Student: The target is a 4'-phosphopantetheinyl transferase family protein from Brevibacillus porteri: MSHSHKLVAFAFSRDRLLGVDVEHLRHIPEMEQLMSYFHPVEREGILRLPSDEQQQAFFDCWTRKEAFVKATGEGLSRPLDSFFMEKQDGSFTVNGAGIRSGDWKIYGFTPGRGYAGAVAIRRERP

The starting antibody Fv, numbered sequentially along each of its heavy (HC) and light (LC) chains, is: VH: QVQLQQPGAELVKPGASVKLSCKASGYTFTIDISHWVKQRPGHGLEWIGEIFPEFDVINYNEKIQKKATLTADKSSSTAFMQLSSLTSEDSAVYYCARFDIEIDEMVWGAGTTVTVSS VL: DILLTQSPAILSVSPGERVSFSCRASQSVYDELHWYQQRTNGSPRLLIKYATSLASGIPSRFSGSGSGTDFTLSINSVESEDIANYYCQQDYSLPYTFGSGTKLEIK

Predicted starting complex, target first:
Amino acid sequence: MSHSHKLVAFAFSRDRLLGVDVEHLRHIPEMEQLMSYFHPVEREGILRLPSDEQQQAFFDCWTRKEAFVKATGEGLSRPLDSFFMEKQDGSFTVNGAGIRSGDWKIYGFTPGRGYAGAVAIRRERP
Amino acid sequence: QVQLQQPGAELVKPGASVKLSCKASGYTFTIDISHWVKQRPGHGLEWIGEIFPEFDVINYNEKIQKKATLTADKSSSTAFMQLSSLTSEDSAVYYCARFDIEIDEMVWGAGTTVTVSS
Amino acid sequence: DILLTQSPAILSVSPGERVSFSCRASQSVYDELHWYQQRTNGSPRLLIKYATSLASGIPSRFSGSGSGTDFTLSINSVESEDIANYYCQQDYSLPYTFGSGTKLEIK
Repeated sequence: MSHSHKLVAFAFSRDRLLGVDVEHLRHIPEMEQLMSYFHPVEREGILRLPSDEQQQAFFDCWTRKEAFVKATGEGLSRPLDSFFMEKQDGSFTVNGAGIRSGDWKIYGFTPGRGYAGAVAIRRERP
Repeated sequence: QVQLQQPGAELVKPGASVKLSCKASGYTFTIDISHWVKQRPGHGLEWIGEIFPEFDVINYNEKIQKKATLTADKSSSTAFMQLSSLTSEDSAVYYCARFDIEIDEMVWGAGTTVTVSS
Repeated sequence: DILLTQSPAILSVSPGERVSFSCRASQSVYDELHWYQQRTNGSPRLLIKYATSLASGIPSRFSGSGSGTDFTLSINSVESEDIANYYCQQDYSLPYTFGSGTKLEIK
């Protein structure tokens, strides 16, 4: 599975660090196992939703977390359960050790019908 | 803040095509997501589609007859919508809107009034 | 498609009165519901974003409430400049949709 082409295109835009992730919404037999990699706040939030809404919420969360770790350049070295996203109007802030919540803006978008996408942007400090 | 410029009016003949433009100025960071909305006289607002040129993503409202083709020119910060095979039903004001990611708000152009005259 | 039902079609009130606009979604849009004002011959003007957040430059007499399927826009004390059509709009699910609108008239 290769999604590197869109990430490269956005990583160097306008002097800001960017990460992007896109996923096809689909049934994943191992979705519950993959949610164990999320922060407990996020996992519990998804599980509280009606069952027919959990797939969308899973991929929305997955794409946000992947976009962030791509933007920091940390990828596999930052555990996905070490931070969580909190919604603020139309975007998300990142909460976790060593993260200043005001430094990052995560924005969800729809790449097409049946897809989830997210972009992570490092904000300029005042 | 983003500011959007649209031509005020376009007069076209039935069966012809028109290409509407929406030029952004001011802050135009990374995510250049443009939306198009139709409003016929005396009617409400109808979403036509959106374009994310940085991601090569275009989403259309499939309930609307396929009249619109969305494109963009990244270098000029200009979004375009071509309307084809025009009929009187296409006479409307066409708004563009762009999401300003710095303030999490949609910013709207003044609209282009398209008149299809027989 | 998510249908947004606005009621009533016309509200007629006196200056200074409180008025409320209703928008009901056919399925949950969570907080992805926005309110617009459109004056005659004007473009849409964002009033309330994400159900409850006041947009930039909008007077504090405007407020929004609700989540899920039931949403309300309120004007605490109506002014003559508030004569307009008011639309709700969702961007939770494609295609994005607008309500049919409520016209505010001032007696």

All structures and effects on binding here are computed, not measured.

What happens with HC Y27->W + HC V57->K + LC L94->W?

Tutor: This candidate ranks far lower than the start, which remains the current lead. No reliable complex emerges. HC V57 originally rests on target P111 and LC L94 on target T110, while HC Y27 has no stable partner. Charge or bulk may fit poorly against that target loop.

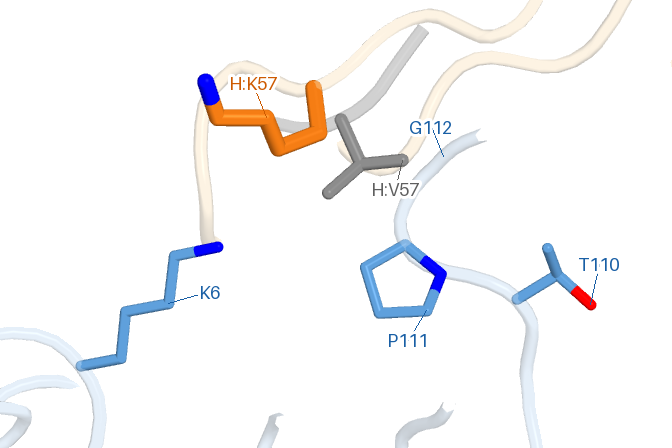
HC V57->K is overlaid on the earlier pose near target T110, P111 and G112, with the old side chain gray, the new orange and the target blue. Here and below, any dashes link polar atoms that lie close in one sampled model; the description keeps to bonds found in a majority of the models.

Student: What about HC E54->W + LC D31->Y?

Tutor: The pair is expected to reduce affinity sharply, and its placement is uncertain. HC E54 only grazes target F10, but LC D31 forms a salt bridge with target K87 that tyrosine cannot reproduce. That loss or the bulky tryptophan could be responsible.

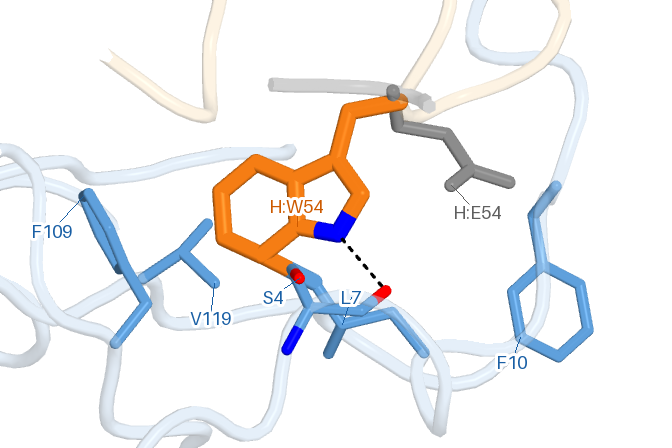
HC E54->W is shown with target L7, F10, F109 and V119.

Student: How does HC I101->V + HC E102->D + LC S53->T fare?

Tutor: It ranks far lower. HC V101 still touches target Y107 but loses target I121 and the backbone hydrogen bond to target K105. HC D102 gives up the salt bridge to target R16. LC T53 keeps the hydrogen bond to target D89, so the shortened CDR-H3 side chains are the likelier cause.

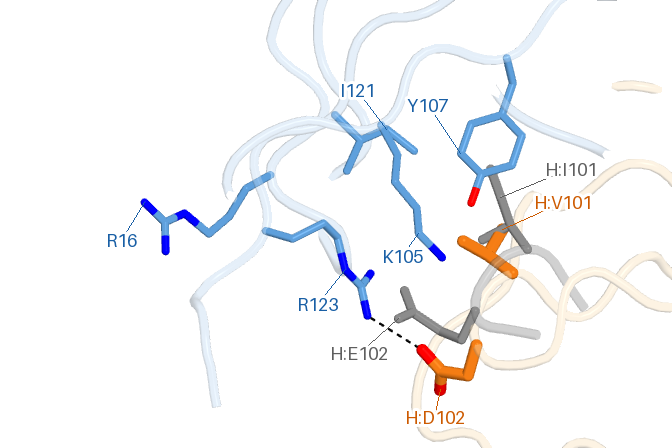
HC I101->V + HC E102->D appears with target R16, K105, Y107 and I121.

Student: And HC F29->K + HC D104->E + LC Y96->R?

Tutor: This is predicted to boost binding and becomes the current lead. HC K29 trades packing against target R16 for a salt bridge to target D15 and a backbone hydrogen bond to target R14. HC E104 packs against target K105 in place of a salt bridge and hydrogen-bonds to target G90 and S91, though it nears the like-charged target D89. LC R96 just brushes target T110. The new polar contacts may outweigh losses such as the bridge from HC E62 to target R113, but no swap can be credited alone.

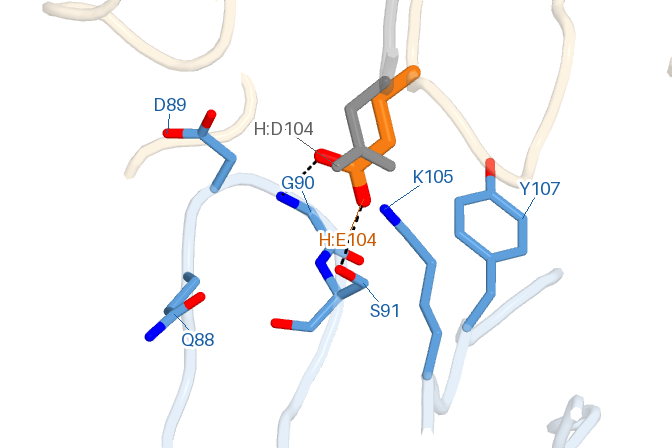
HC D104->E is shown among target D89, G90, S91 and K105.

Student: What does HC E102->R + LC K49->L do?

Tutor: Binding is predicted to diminish greatly, with no dependable docking. In the current lead, HC E102 pairs with target R16 and its backbone bonds to target K105, so arginine would put positive charge beside positive charge. LC K49 hardly meets target D89, making it the weaker suspect.

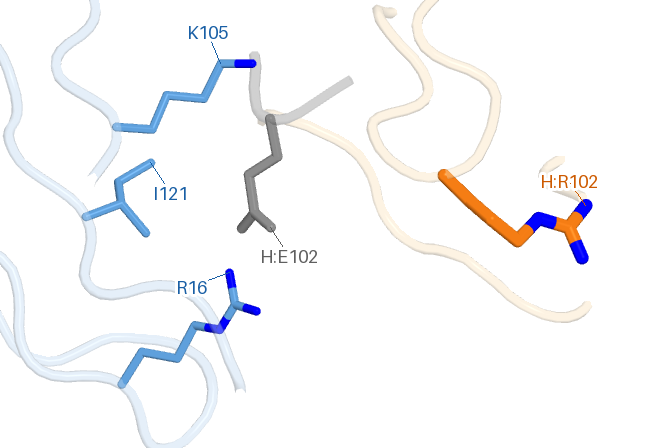
HC E102->R is overlaid on the earlier pose beside target R16, K105 and I121.

Student: And HC F99->M + LC Y50->L?

Tutor: It ranks much lower, and the complex is unresolved. HC F99 lies against target Y107, and LC Y50 against target D89 and G90. Both replacements are hydrophobic, which suggests that a flat ring matters at one or both sites.

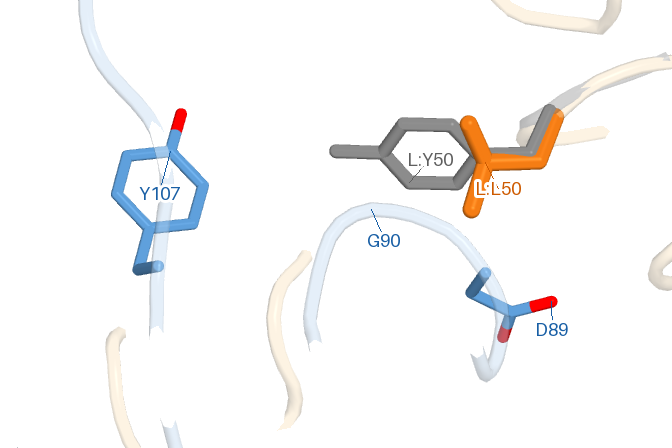
LC Y50->L is overlaid on the earlier pose near target D89, G90 and Y107.

Student: What comes of HC F55->V + HC M106->E?

Tutor: The pair is expected to enhance affinity and is carried forward as the current lead. HC V55 keeps target V20 and F109, while HC F52 takes over target V119. HC E106 has no lasting target contact. Elsewhere, HC Y27 packs against target R125, HC D100 forms a salt bridge with it, and HC E104 no longer sits close to target D89. The benefit may therefore be indirect, and could stem from either swap.

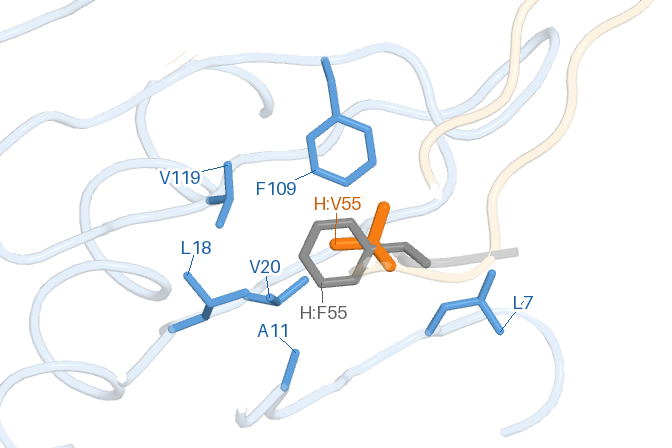
HC F55->V is shown with target L18, V20, F109 and V119.

Student: How about HC T30->S + HC V55->L + LC R96->Y?

Tutor: It ranks far below the current lead, without a trustworthy bound structure. HC T30 only skims target R125, and LC R96 has no steady partner. Leucine might sit badly on target V20 and F109, but the larger phenylalanine fits there, so size alone is no answer. The contacts leave this drop unexplained.

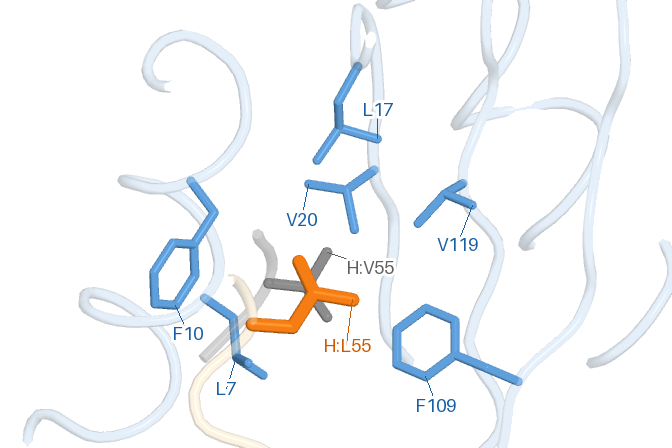
HC V55->L appears near target V20, F109 and V119.

Student: What about HC E102->P + HC I103->T + LC K49->Y?

Tutor: These swaps are expected to reduce affinity greatly, and no clear binding mode appears. HC E102 now bridges target R16 and R125 and hydrogen-bonds to the target backbone at E124 and R125. Proline removes that carboxylate and constrains the loop, while threonine may weaken the packing of HC I103 against target R125. Both seem costlier than losing the marginal contact of LC K49.

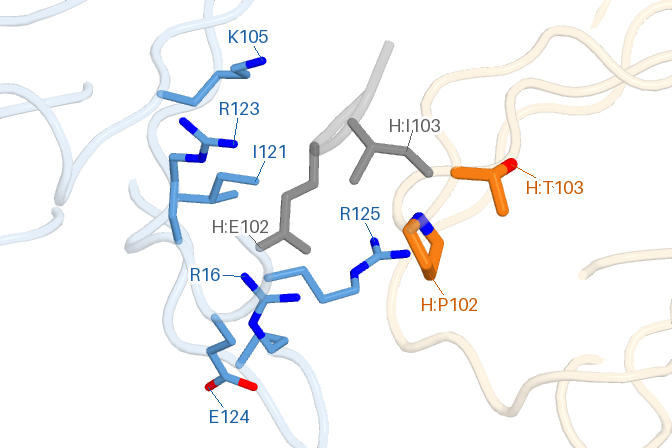
HC E102->P + HC I103->T is overlaid on the earlier pose with target R16, K105, E124 and R125.

Student: And LC Y30->R + LC Y92->H?

Tutor: Predicted binding is about unchanged, so the current lead stays. LC R30 loses the tyrosine's hydrogen bond and packing with target E53 and forms no salt bridge in return. LC position 92 has no stable contact either way. The target E53 contact appears dispensable.

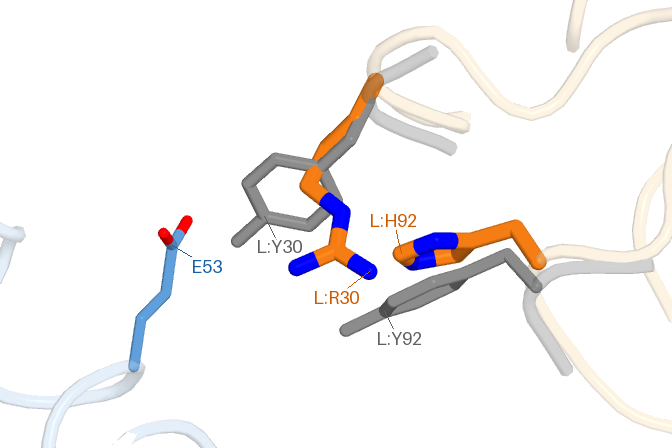
LC Y30->R + LC Y92->H is shown with target E53.

Student: How does HC F52->L + HC E104->A do?

Tutor: It is predicted to diminish binding steeply, and the antibody cannot be placed reliably. HC F52 covers target F109 and V119, a hydrophobic patch that leucine may fill less well. Alanine cannot make the hydrogen bond to target S91 or the salt bridge to target K105. Either loss could matter.

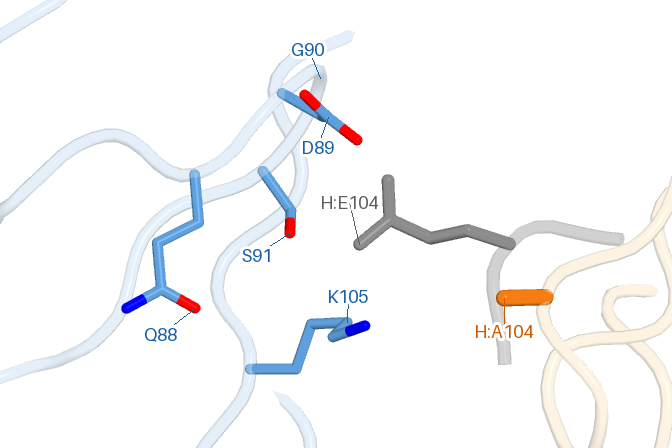
HC E104->A is overlaid on the earlier pose near target G90, S91 and K105.

Student: What happens with HC T30->D + HC N59->K + HC I103->T?

Tutor: The candidate ranks far lower, with no convincing complex. HC N59 hydrogen-bonds to the backbone of target T110, a geometry that long lysine may miss. The other swaps alter residues touching target R125. HC I103->T has now appeared in two large drops, though never alone.

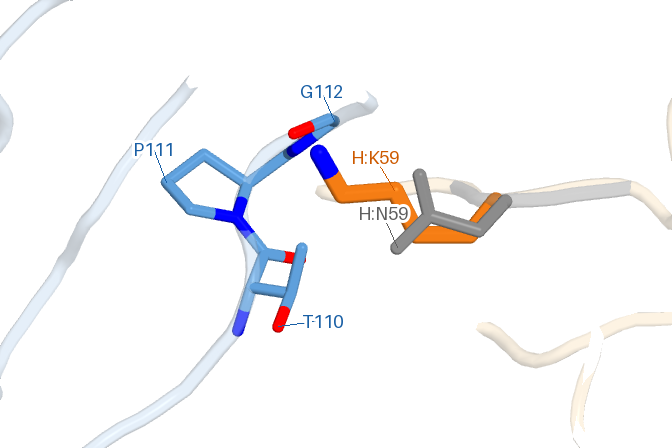
HC N59->K is overlaid on the earlier pose beside target T110, P111 and G112.

Student: And HC V55->F + HC E102->D + HC E104->D?

Tutor: A large reduction in affinity is expected. HC D102 keeps only the bridge to target R16, losing target K105, I121, E124 and R125. HC D104 holds target K105 but drops target S91. HC F55 exchanges target F109 for V119, and HC Y27 and HC D100 release target R125. The shorter acids seem to preserve charge without enough reach.

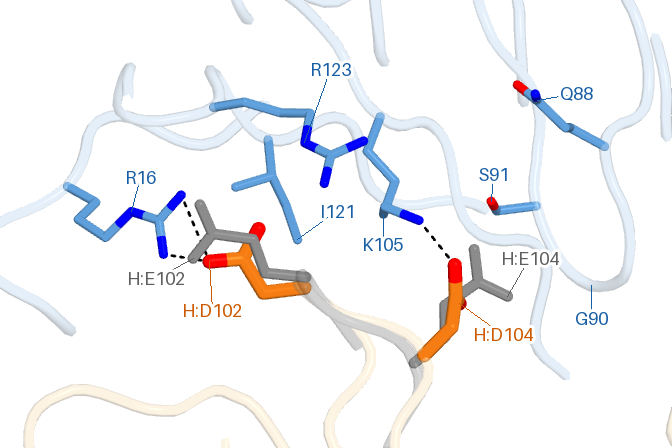
HC E102->D + HC E104->D appears with target R16, S91, K105 and I121.

Student: What about HC V55->F + HC E104->T?

Tutor: It ranks about level, and the current lead is kept. HC T104 trades target S91 and K105 for a hydrogen bond to the backbone of target D89 and packing against target G90. HC F55, HC Y27 and HC D100 behave as in the previous candidate. That points to the aspartates as the cause of the previous drop, especially HC D102, which accompanies a large loss both times it appears.

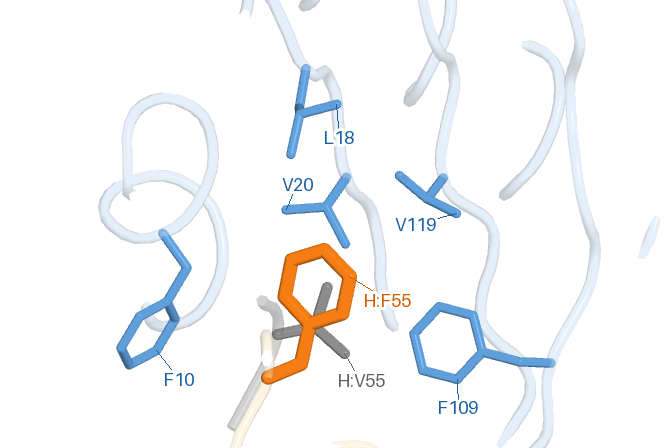
HC V55->F is shown with target L18, V20, F109 and V119.

Student: Which design is best overall?

Tutor: The one carrying HC F29->K + HC F55->V + HC D104->E + HC M106->E + LC Y96->R. It ranks far higher than the start, and its interface is confidently predicted: VH: QVQLQQPGAELVKPGASVKLSCKASGYTKTIDISHWVKQRPGHGLEWIGEIFPEVDVINYNEKIQKKATLTADKSSSTAFMQLSSLTSEDSAVYYCARFDIEIEEEVWGAGTTVTVSS VL: DILLTQSPAILSVSPGERVSFSCRASQSVYDELHWYQQRTNGSPRLLIKYATSLASGIPSRFSGSGSGTDFTLSINSVESEDIANYYCQQDYSLPRTFGSGTKLEIK

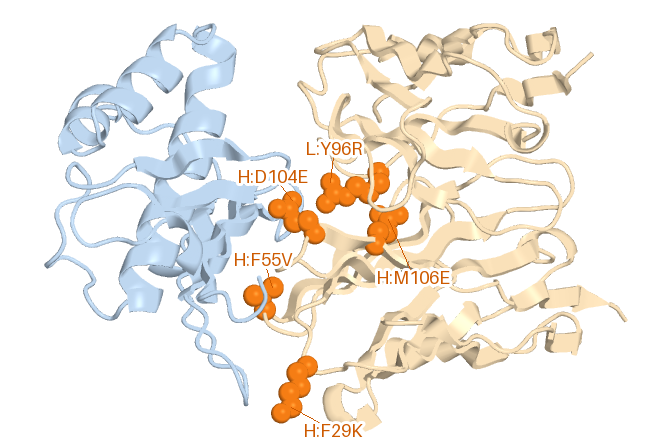
The whole final complex shows the target in pale blue, the binder in pale orange and the side chains that differ from the start as orange spheres.

Student: What does this target want from a binder?

Tutor: The predictions favor an acidic CDR-H3 facing target R16, K105 and R125, above all glutamate at HC 102, with its long reach. HC 104 seems more flexible, accepting glutamate or, alongside HC F55, a hydrogen-bonding threonine.

They also favor hydrophobic cover: HC F99 and HC I101 on target Y107, HC F52 on target F109 and V119, valine or phenylalanine at HC 55 on target V20, and HC I103 along target R125. HC V57, HC N59 and LC L94 hold the target loop around T110, while LC D31 pairs with target K87 and the LC Y50 ring covers target D89 and G90.

They disfavor shortening or reversing the acid at HC 102, replacing the rings at HC 52, HC 99 or LC 50, and adding bulk or positive charge against target T110 and P111. Because every candidate combines swaps, these preferences for single positions remain inferences.